Improving a minibinder against a DUF4406 protein

The target is a DUF4406 domain-containing protein from the Terrabacteria group.

Target sequence: MTATEGRFAPADEDLELPEPLGECPEVPCRRVIVYIAGPMTGLPDFNYPAFHAKAAELRAQGYEVRSPAEQTTGTTDRPWEFYMRLALRLLLDADQIHMLPGWSNSSGACLEYHIANRLGMRVSGADA

Starting binder: QSYLLEKKEKALKKMIKDVEKDPDELGRLFGRNLRKNRGPDAKISSEEAKKFVLEILYEFLAMLREKIKKAKAQ

The two are predicted to dock like this:
């Protein structure tokens, strides 16, 4: 039996390998962090199902994910500037941005796309 | 290490300098978002949008510098 990832001092000859991409196998490194951007307002359930599905897909591939759909409580009692600052903080923390379908029609997603490009971040999904 | 954070800091400082001279696409996008989200009677001048963009970018620069400081202290 190999040790779990969170307990680095196993006496065993074989360490249990955590799931691929849930750990760095030979060299300590951090996972690539992906921020998900896309349209929300005007779509059913604020398009949360699309954000959640993409987050699950990316996590299964070994990425860490930052998703604005996971940060909101569903309340809108704060000014948009408050939520924009939260979203941009998540973006600043990320290594890459992934664009969901329809992003080019979303003013918020376009803003995030522009900032990500200016910060030199890798972009995926922009052809959608 | 702190190399990737410092690279992001340089890009952010350049973005701030560019916006100070000419907000360009970033100023336009922020202004559009502000007008769309403040309601039907809201008016946002281009100077107001520029000021808002710069406030946010300087906040991010401070946050990023703090992260770099912590990374170097390790």
């Amino acid at each position: 039996m190999t040790a779990t990832e969170g307990r680095f001092a196993p006496a065993d000859e074989d360490l249990e390998l955590p799931e691929p991409l849930g750990e760095c196998p030979e060299v300590p490194c951090r996972r690539v962090i992906v921020y998900i951007a896309g349209p929300m307002t005007g779509l059913p359930d604020f398009n949360y199902p699309a954000f959640h599905a993409k987050a699950a897909e990316l996590r299964a591939q070994g990425y860490e994910v930052r998703s604005p759909a996971e940060q909101t409580t569903g309340t809108t009692d704060r000014p948009w500037e408050f939520y924009m600052r939260l979203a941009l903080r998540l973006l600043l923390d990320a290594d890459q941005i992934h664009m969901l379908p329809g992003w080019s029609n979303s003013s918020g997603a376009c803003l995030e796309y522009h900032i990500a490009n200016r910060l030199g971040m890798r972009v995926s999904g922009a052809d959608a | 290490q702190s190399y990737l954070l410092e690279k992001k800091e340089k890009a952010l400082k350049k973005m701030i300098k560019d916006v100070e001279k000419d907000p360009d696409e970033l100023g336009r996008l922020f202004g559009r978002n502000l007008r769309k989200n403040r309601g039907p009677d809201a008016k946002i001048s281009s100077e107001e949008a520029k000021k808002f963009v710069l406030e946010i970018l300087y906040e991010f620069l401070a946050m990023l510098r703090e992260k770099i400081k912590k990374a170097k202290a390790q």

All structures here are modeled, and every verdict on binding is a prediction drawn from them, not a measurement.

Problem. How does the starting binder, our first parent, fare with M15->W in helix 1, L29->H in helix 2 and F60->Y in helix 3?

Solution. The calculation disfavors this candidate. Y60 adds hydrogen bonds to target D93 and the L92 backbone but leaves L88, while W15 trades target L119 for I115 and H29 loses C110. The new polar bonds may not repay the lost nonpolar packing.

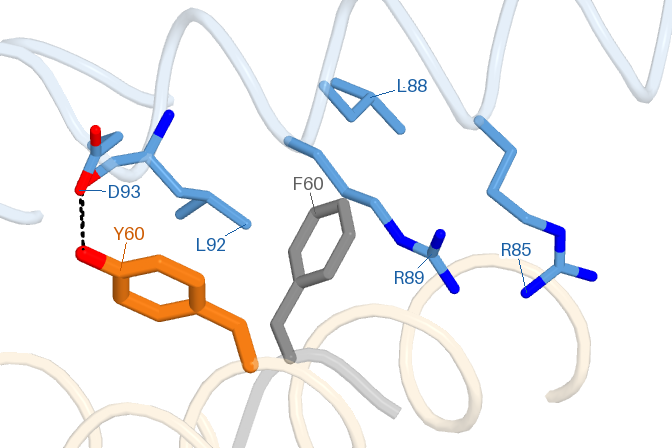
Binder F60->Y near target L88, L92 and D93, with the old side chain gray, the new one orange and target residues blue. Only one of the repeated predictions is pictured each time, with dashes for its possible hydrogen bonds; a bond that most other predictions lack is treated as absent in the text.

Problem. What follows from L26->Y in helix 2 with F52->W in helix 3?

Solution. The pair is disfavored. Binder L26 rests against target H114 and I115, whereas Y26 only grazes R118. W52 reaches target W80 and L111 instead of E81, and the binder shifts, perhaps to accommodate the larger rings.

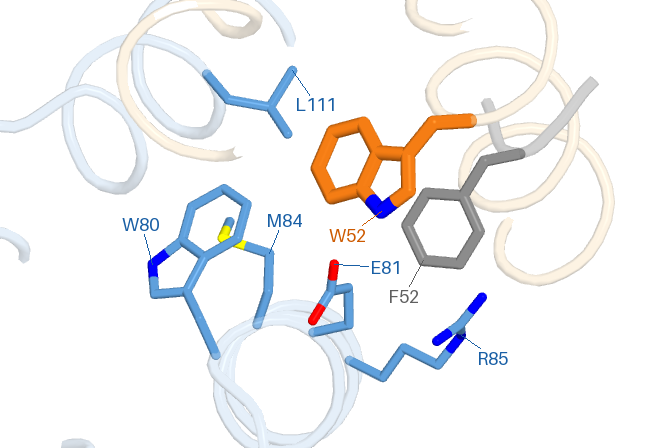
Binder F52->W near target W80, E81 and L111.

Problem. Suppose we try two beta-branched side chains, M15->I and F60->V?

Solution. The calculation prefers the parent. V60 still meets target L88 and L92, but I15 keeps only R118 and gives up L119. Methionine's flexible reach may matter, though beta branching also tends to suit helices poorly.

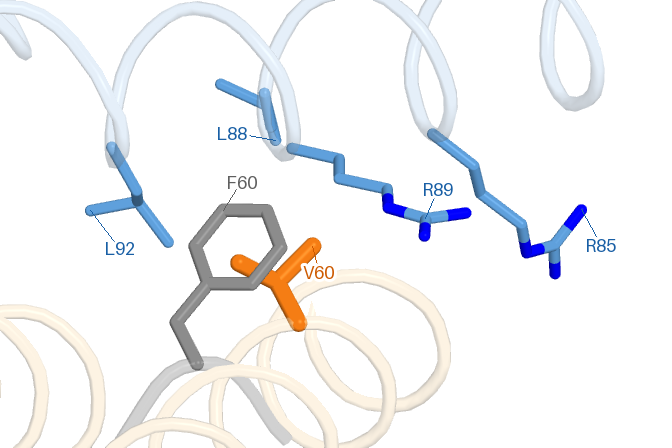
Binder F60->V near target L88 and L92.

Problem. What about M15->D, together with M63->Q and K67->H in helix 3?

Solution. This candidate is strongly disfavored, and the model cannot place it reliably. In the parent, the methionines cover target R118, L119, R89 and L92, and K67 forms a salt bridge with target D93. Making both methionines polar and removing the lysine plausibly undermines all of these contacts.

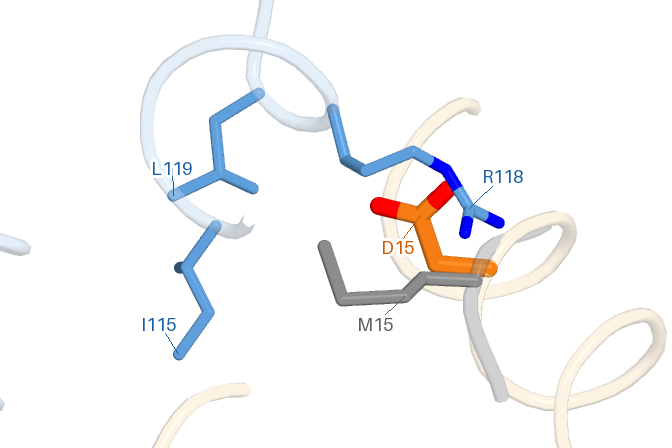
Binder M15->D, overlaid on the parent's pose, near target I115, R118 and L119.

Problem. Do the conservative helix 2 replacements E25->D and R32->K make a difference?

Solution. Yes, the calculation disfavors them. Binder E25 lies against target H114, which D25 hardly reaches, and K32 loses the arginine's contact with target S107. The charges are unchanged, so length and shape seem to count.

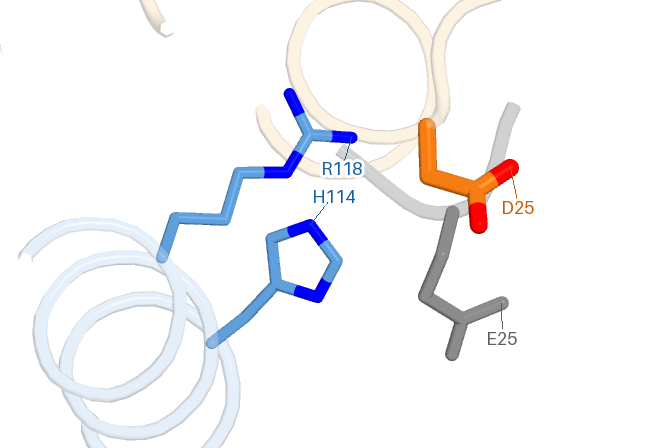
Binder E25->D near target H114 and R118.

Problem. How does M15->D do when paired with L29->M?

Solution. It is heavily disfavored, again without a trustworthy pose. The parent's L29 contacts target C110, L111 and H114, and methionine at least stays nonpolar. The shared aspartate, a short charged group beside target L119, is the likelier cause, although it is never tested alone.

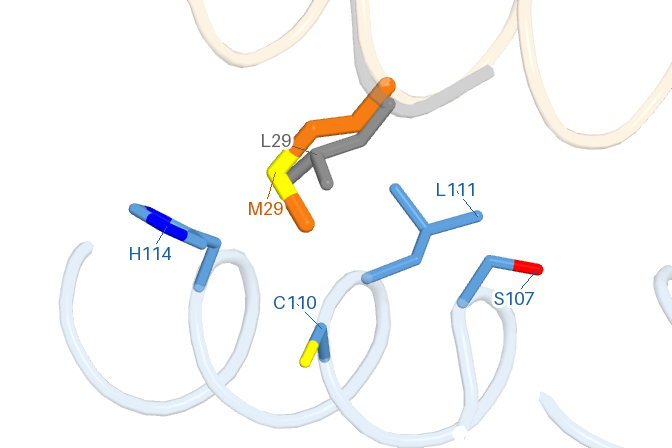
Binder L29->M near target C110, L111 and H114.

Problem. What happens with M15->Y plus N33->L and N37->W in helix 2?

Solution. The calculation goes strongly against this candidate. Y15 loses target L119, L33 lacks the asparagine's hydrogen bonds to target S107 and G108, and W37 stays on W80. Binder L26 also leaves target H114 and I115, so added bulk may disturb the fit more widely.

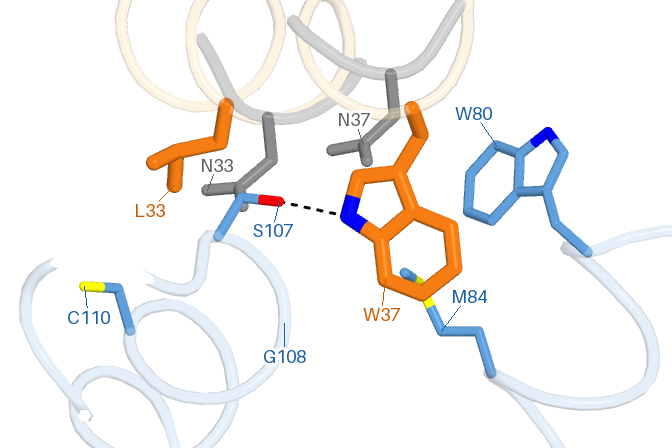
Binder N33->L and N37->W near target W80, S107 and G108, with the parent overlaid on the new pose.

Problem. Where does D41->G, in a loop, combined with F60->L leave us?

Solution. The calculation favors this candidate, which becomes the parent. L60 keeps target L88 and L92 and adds R89, while binder F30 gains target L88 and I115. Leucine may fit this patch better than a ring does. Position 41 has no lasting target contact, but glycine could ease the loop, so the credit cannot be divided.

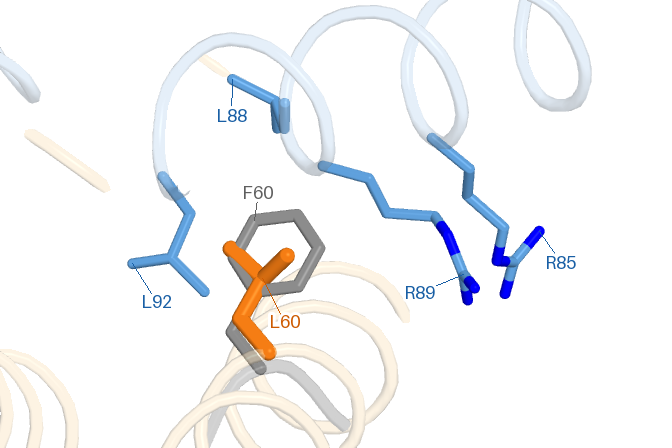
Binder F60->L near target L88, R89 and L92.

Problem. How does this parent take L12->P in helix 1 and L34->D in helix 2?

Solution. The combination is disfavored. D34 abandons the leucine's packing against target W80 and E81, where a like charge could repel it. Position 12 only brushes target L119 either way, but proline can distort a helix. The binder shifts, and its K8 loses hydrogen bonds to the backbone of target L92 and A94.

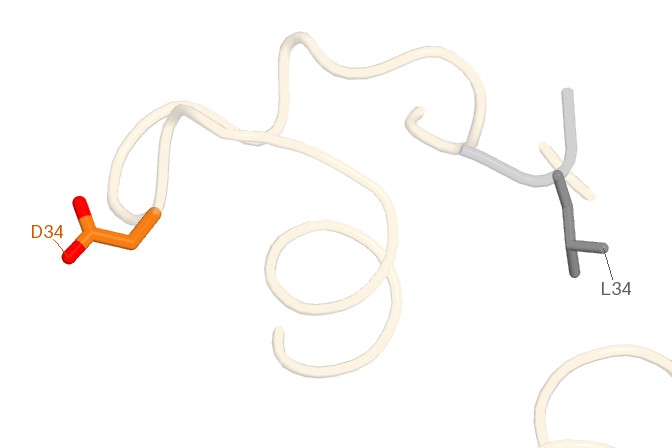
Binder L34->D, with the parent overlaid on the new pose and no target residue close enough to draw.

Problem. What of S2->L in helix 1 with N33->G?

Solution. This pair is favored and is carried forward. Position 2 stays off the target, and G33 gives up the hydrogen bonds to target S107 and G108, so those are evidently dispensable. Elsewhere, binder M15 gains target I115 and binder E59 forms a salt bridge with R89, although F30 loses its recent gains. Removing a side chain may let the binder settle differently.

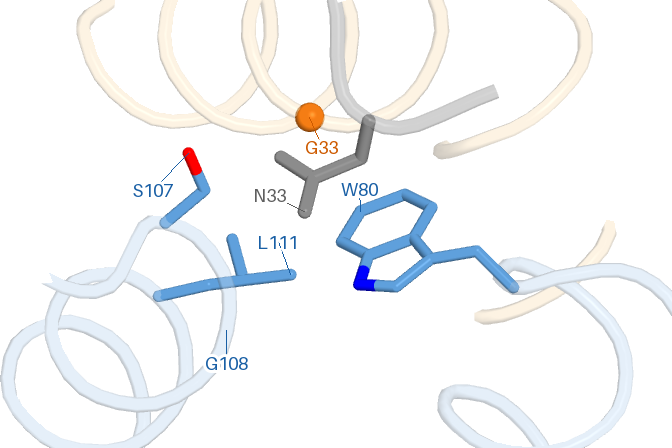
Binder N33->G near target W80, S107 and G108.

Problem. Does L4->I in helix 1 with N37->H change anything?

Solution. The calculation is essentially indifferent, so the parent stays. Neither residue at position 4 holds a target contact, and H37 lies against target W80 just as the asparagine does.

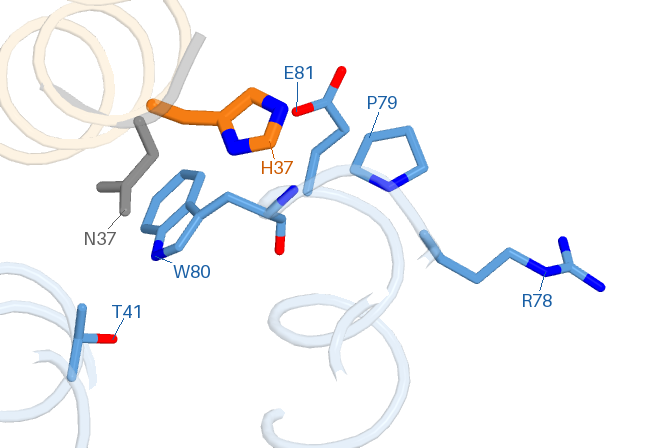
Binder N37->H near target W80 and E81.

Problem. What if we introduce two glutamates, K8->E in helix 1 and F30->E in helix 2?

Solution. They are strongly disfavored, and the binder adopts a different pose. E8 leaves the backbone of target L92 and A94 and turns up beside W80 and S107, while E30 loses the phenylalanine's hold on W80 and L111. Glutamate can neither donate lysine's hydrogen bonds nor supply a nonpolar ring, so either replacement could be responsible.

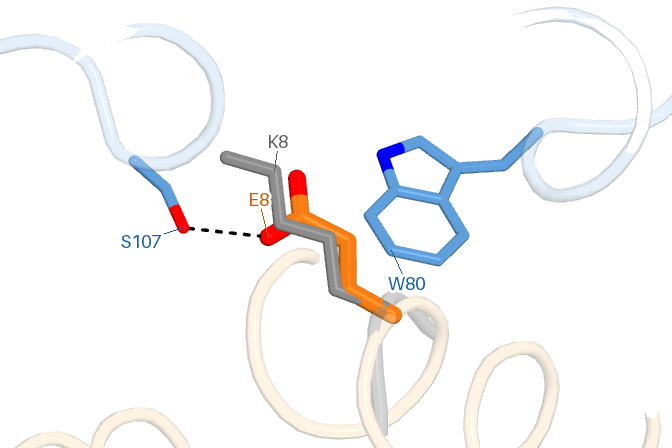
Binder K8->E near target W80 and S107, with the parent overlaid on the new pose.

Problem. How do D18->Y in helix 1 and K36->S in helix 2 compare with the parent?

Solution. The calculation disfavors them by a wide margin. Y18 loses the aspartate's salt bridge to target R118, S36 merely skims target S107, much as the lysine does, and binder L26 loses target H114. These contacts do not clearly explain so large a drop.

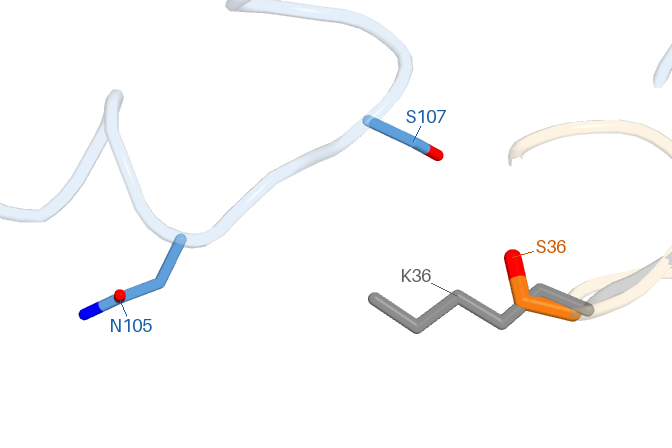
Binder K36->S near target N105 and S107.

Problem. What comes of N37->H alongside D22->A in a loop and G27->T in helix 2?

Solution. Favored by the calculation, this candidate is the new parent. H37 keeps target W80, positions 22 and 27 make no steady target contact, and binder F30 gains target E81. Since H37 brings no clear gain when paired with L4->I, the benefit may lie within the binder, perhaps in a firmer helix 2 once G27 is gone.

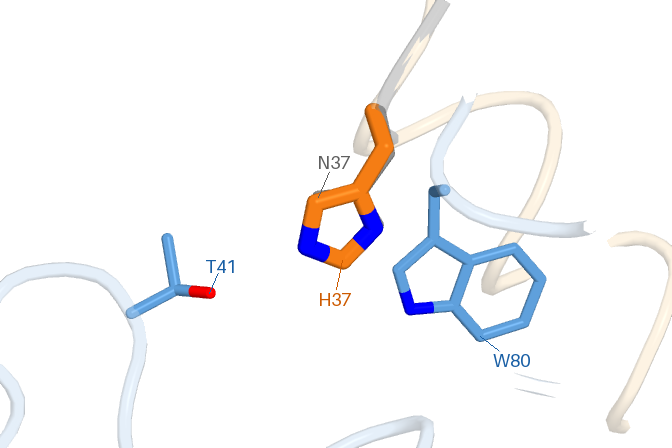
Binder N37->H near target T41 and W80.

Problem. Does the balance move with R32->N and, in helix 3, L64->V?

Solution. The candidate is neither favored nor disfavored, and we keep the parent. Binder R32 no longer has a steady target contact to lose, and V64 touches target L92 as leucine does, so the smaller nonpolar group appears sufficient.

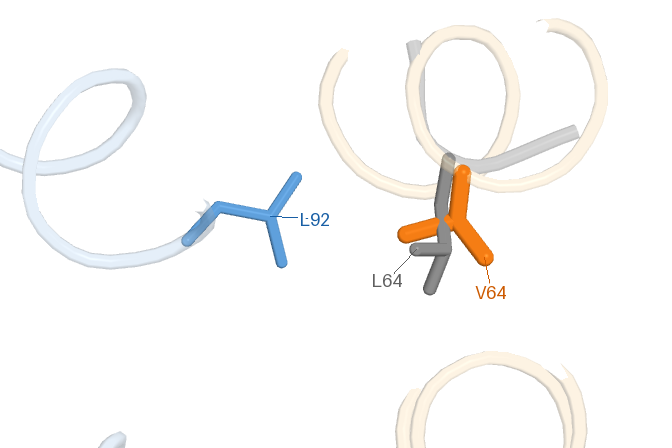
Binder L64->V near target L92.

Problem. What results from K8->P and A11->E in helix 1, with the reversal H37->N?

Solution. The calculation disfavors the trio. P8 cannot make lysine's hydrogen bonds to the backbone of target L92 and A94, and may bend the helix. E11 keeps target L119 and adds R118, but binder D24 loses its salt bridge to that arginine. N37 stays on target W80, leaving position 8 the leading suspect.

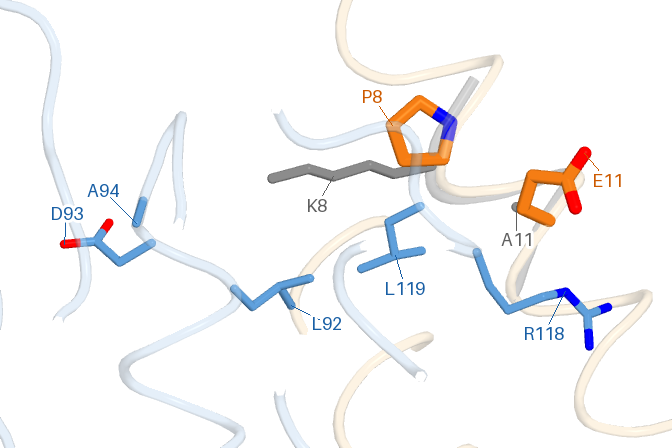
Binder K8->P and A11->E near target L92, A94, R118 and L119.

Problem. How do the aromatic replacements D18->F and L34->Y fare?

Solution. They come out about level in the calculation, and the parent stands. F18 gives up the salt bridge to target R118, which binder L26 now touches, and Y34 keeps target W80 but not E81. The bridge thus looks expendable here, and its loss alone is unlikely to explain the drop with D18->Y and K36->S.

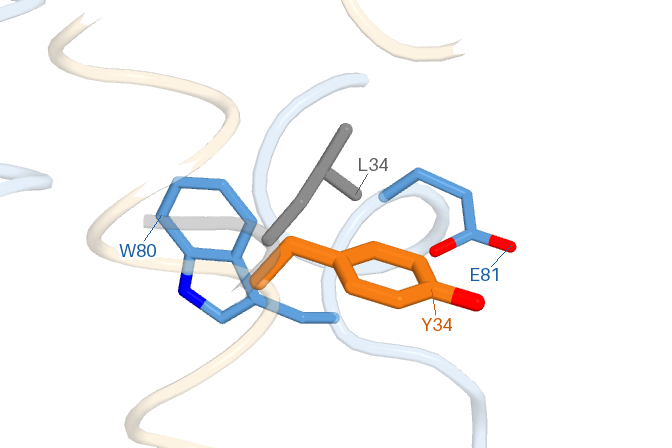
Binder L34->Y near target W80 and E81.

The best design carries S2->L, D22->A, G27->T, N33->G, N37->H, D41->G and F60->L. The calculation favors it greatly over the start and models its interface with confidence.

Final binder: QLYLLEKKEKALKKMIKDVEKAPDELTRLFGRGLRKHRGPGAKISSEEAKKFVLEILYELLAMLREKIKKAKAQ

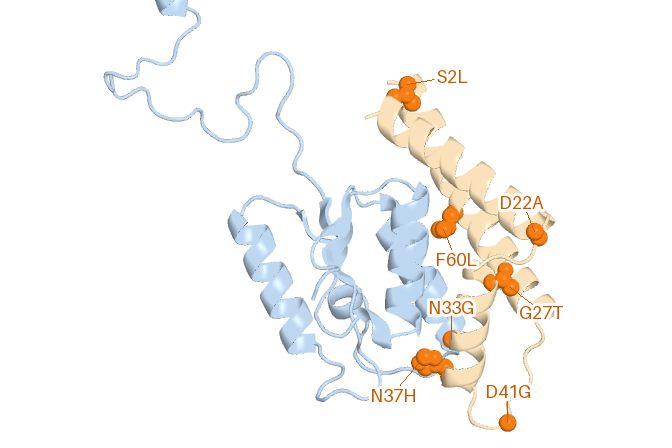
The final complex, with the target pale blue, the binder pale orange and side chains that differ from the start as orange spheres.

What does this target want? The predictions favor nonpolar side chains of fitting size: binder M15 against target I115, R118 and L119; L26 and L29 against L111 and H114; F30 and L34 against W80; and L60, M63 and a leucine or valine at 64 against L92. Around these, they favor keeping binder K8 on the backbone of target L92 and A94, and a full-length E25 on H114. The favored design also pairs binder R38 with target E81, E59 with R85 and R89, K67 with D93, and D18 and D24 with R118, though these bridges are not shown to be individually necessary.

Glycine at binder position 33 and histidine at 37 belong to favored candidates. The predictions argue against acids at binder positions 8, 15, 30 and 34, proline in helix 1, and larger rings at 15, 26, 52 and 60. Because every candidate combines replacements, each preference remains an inference.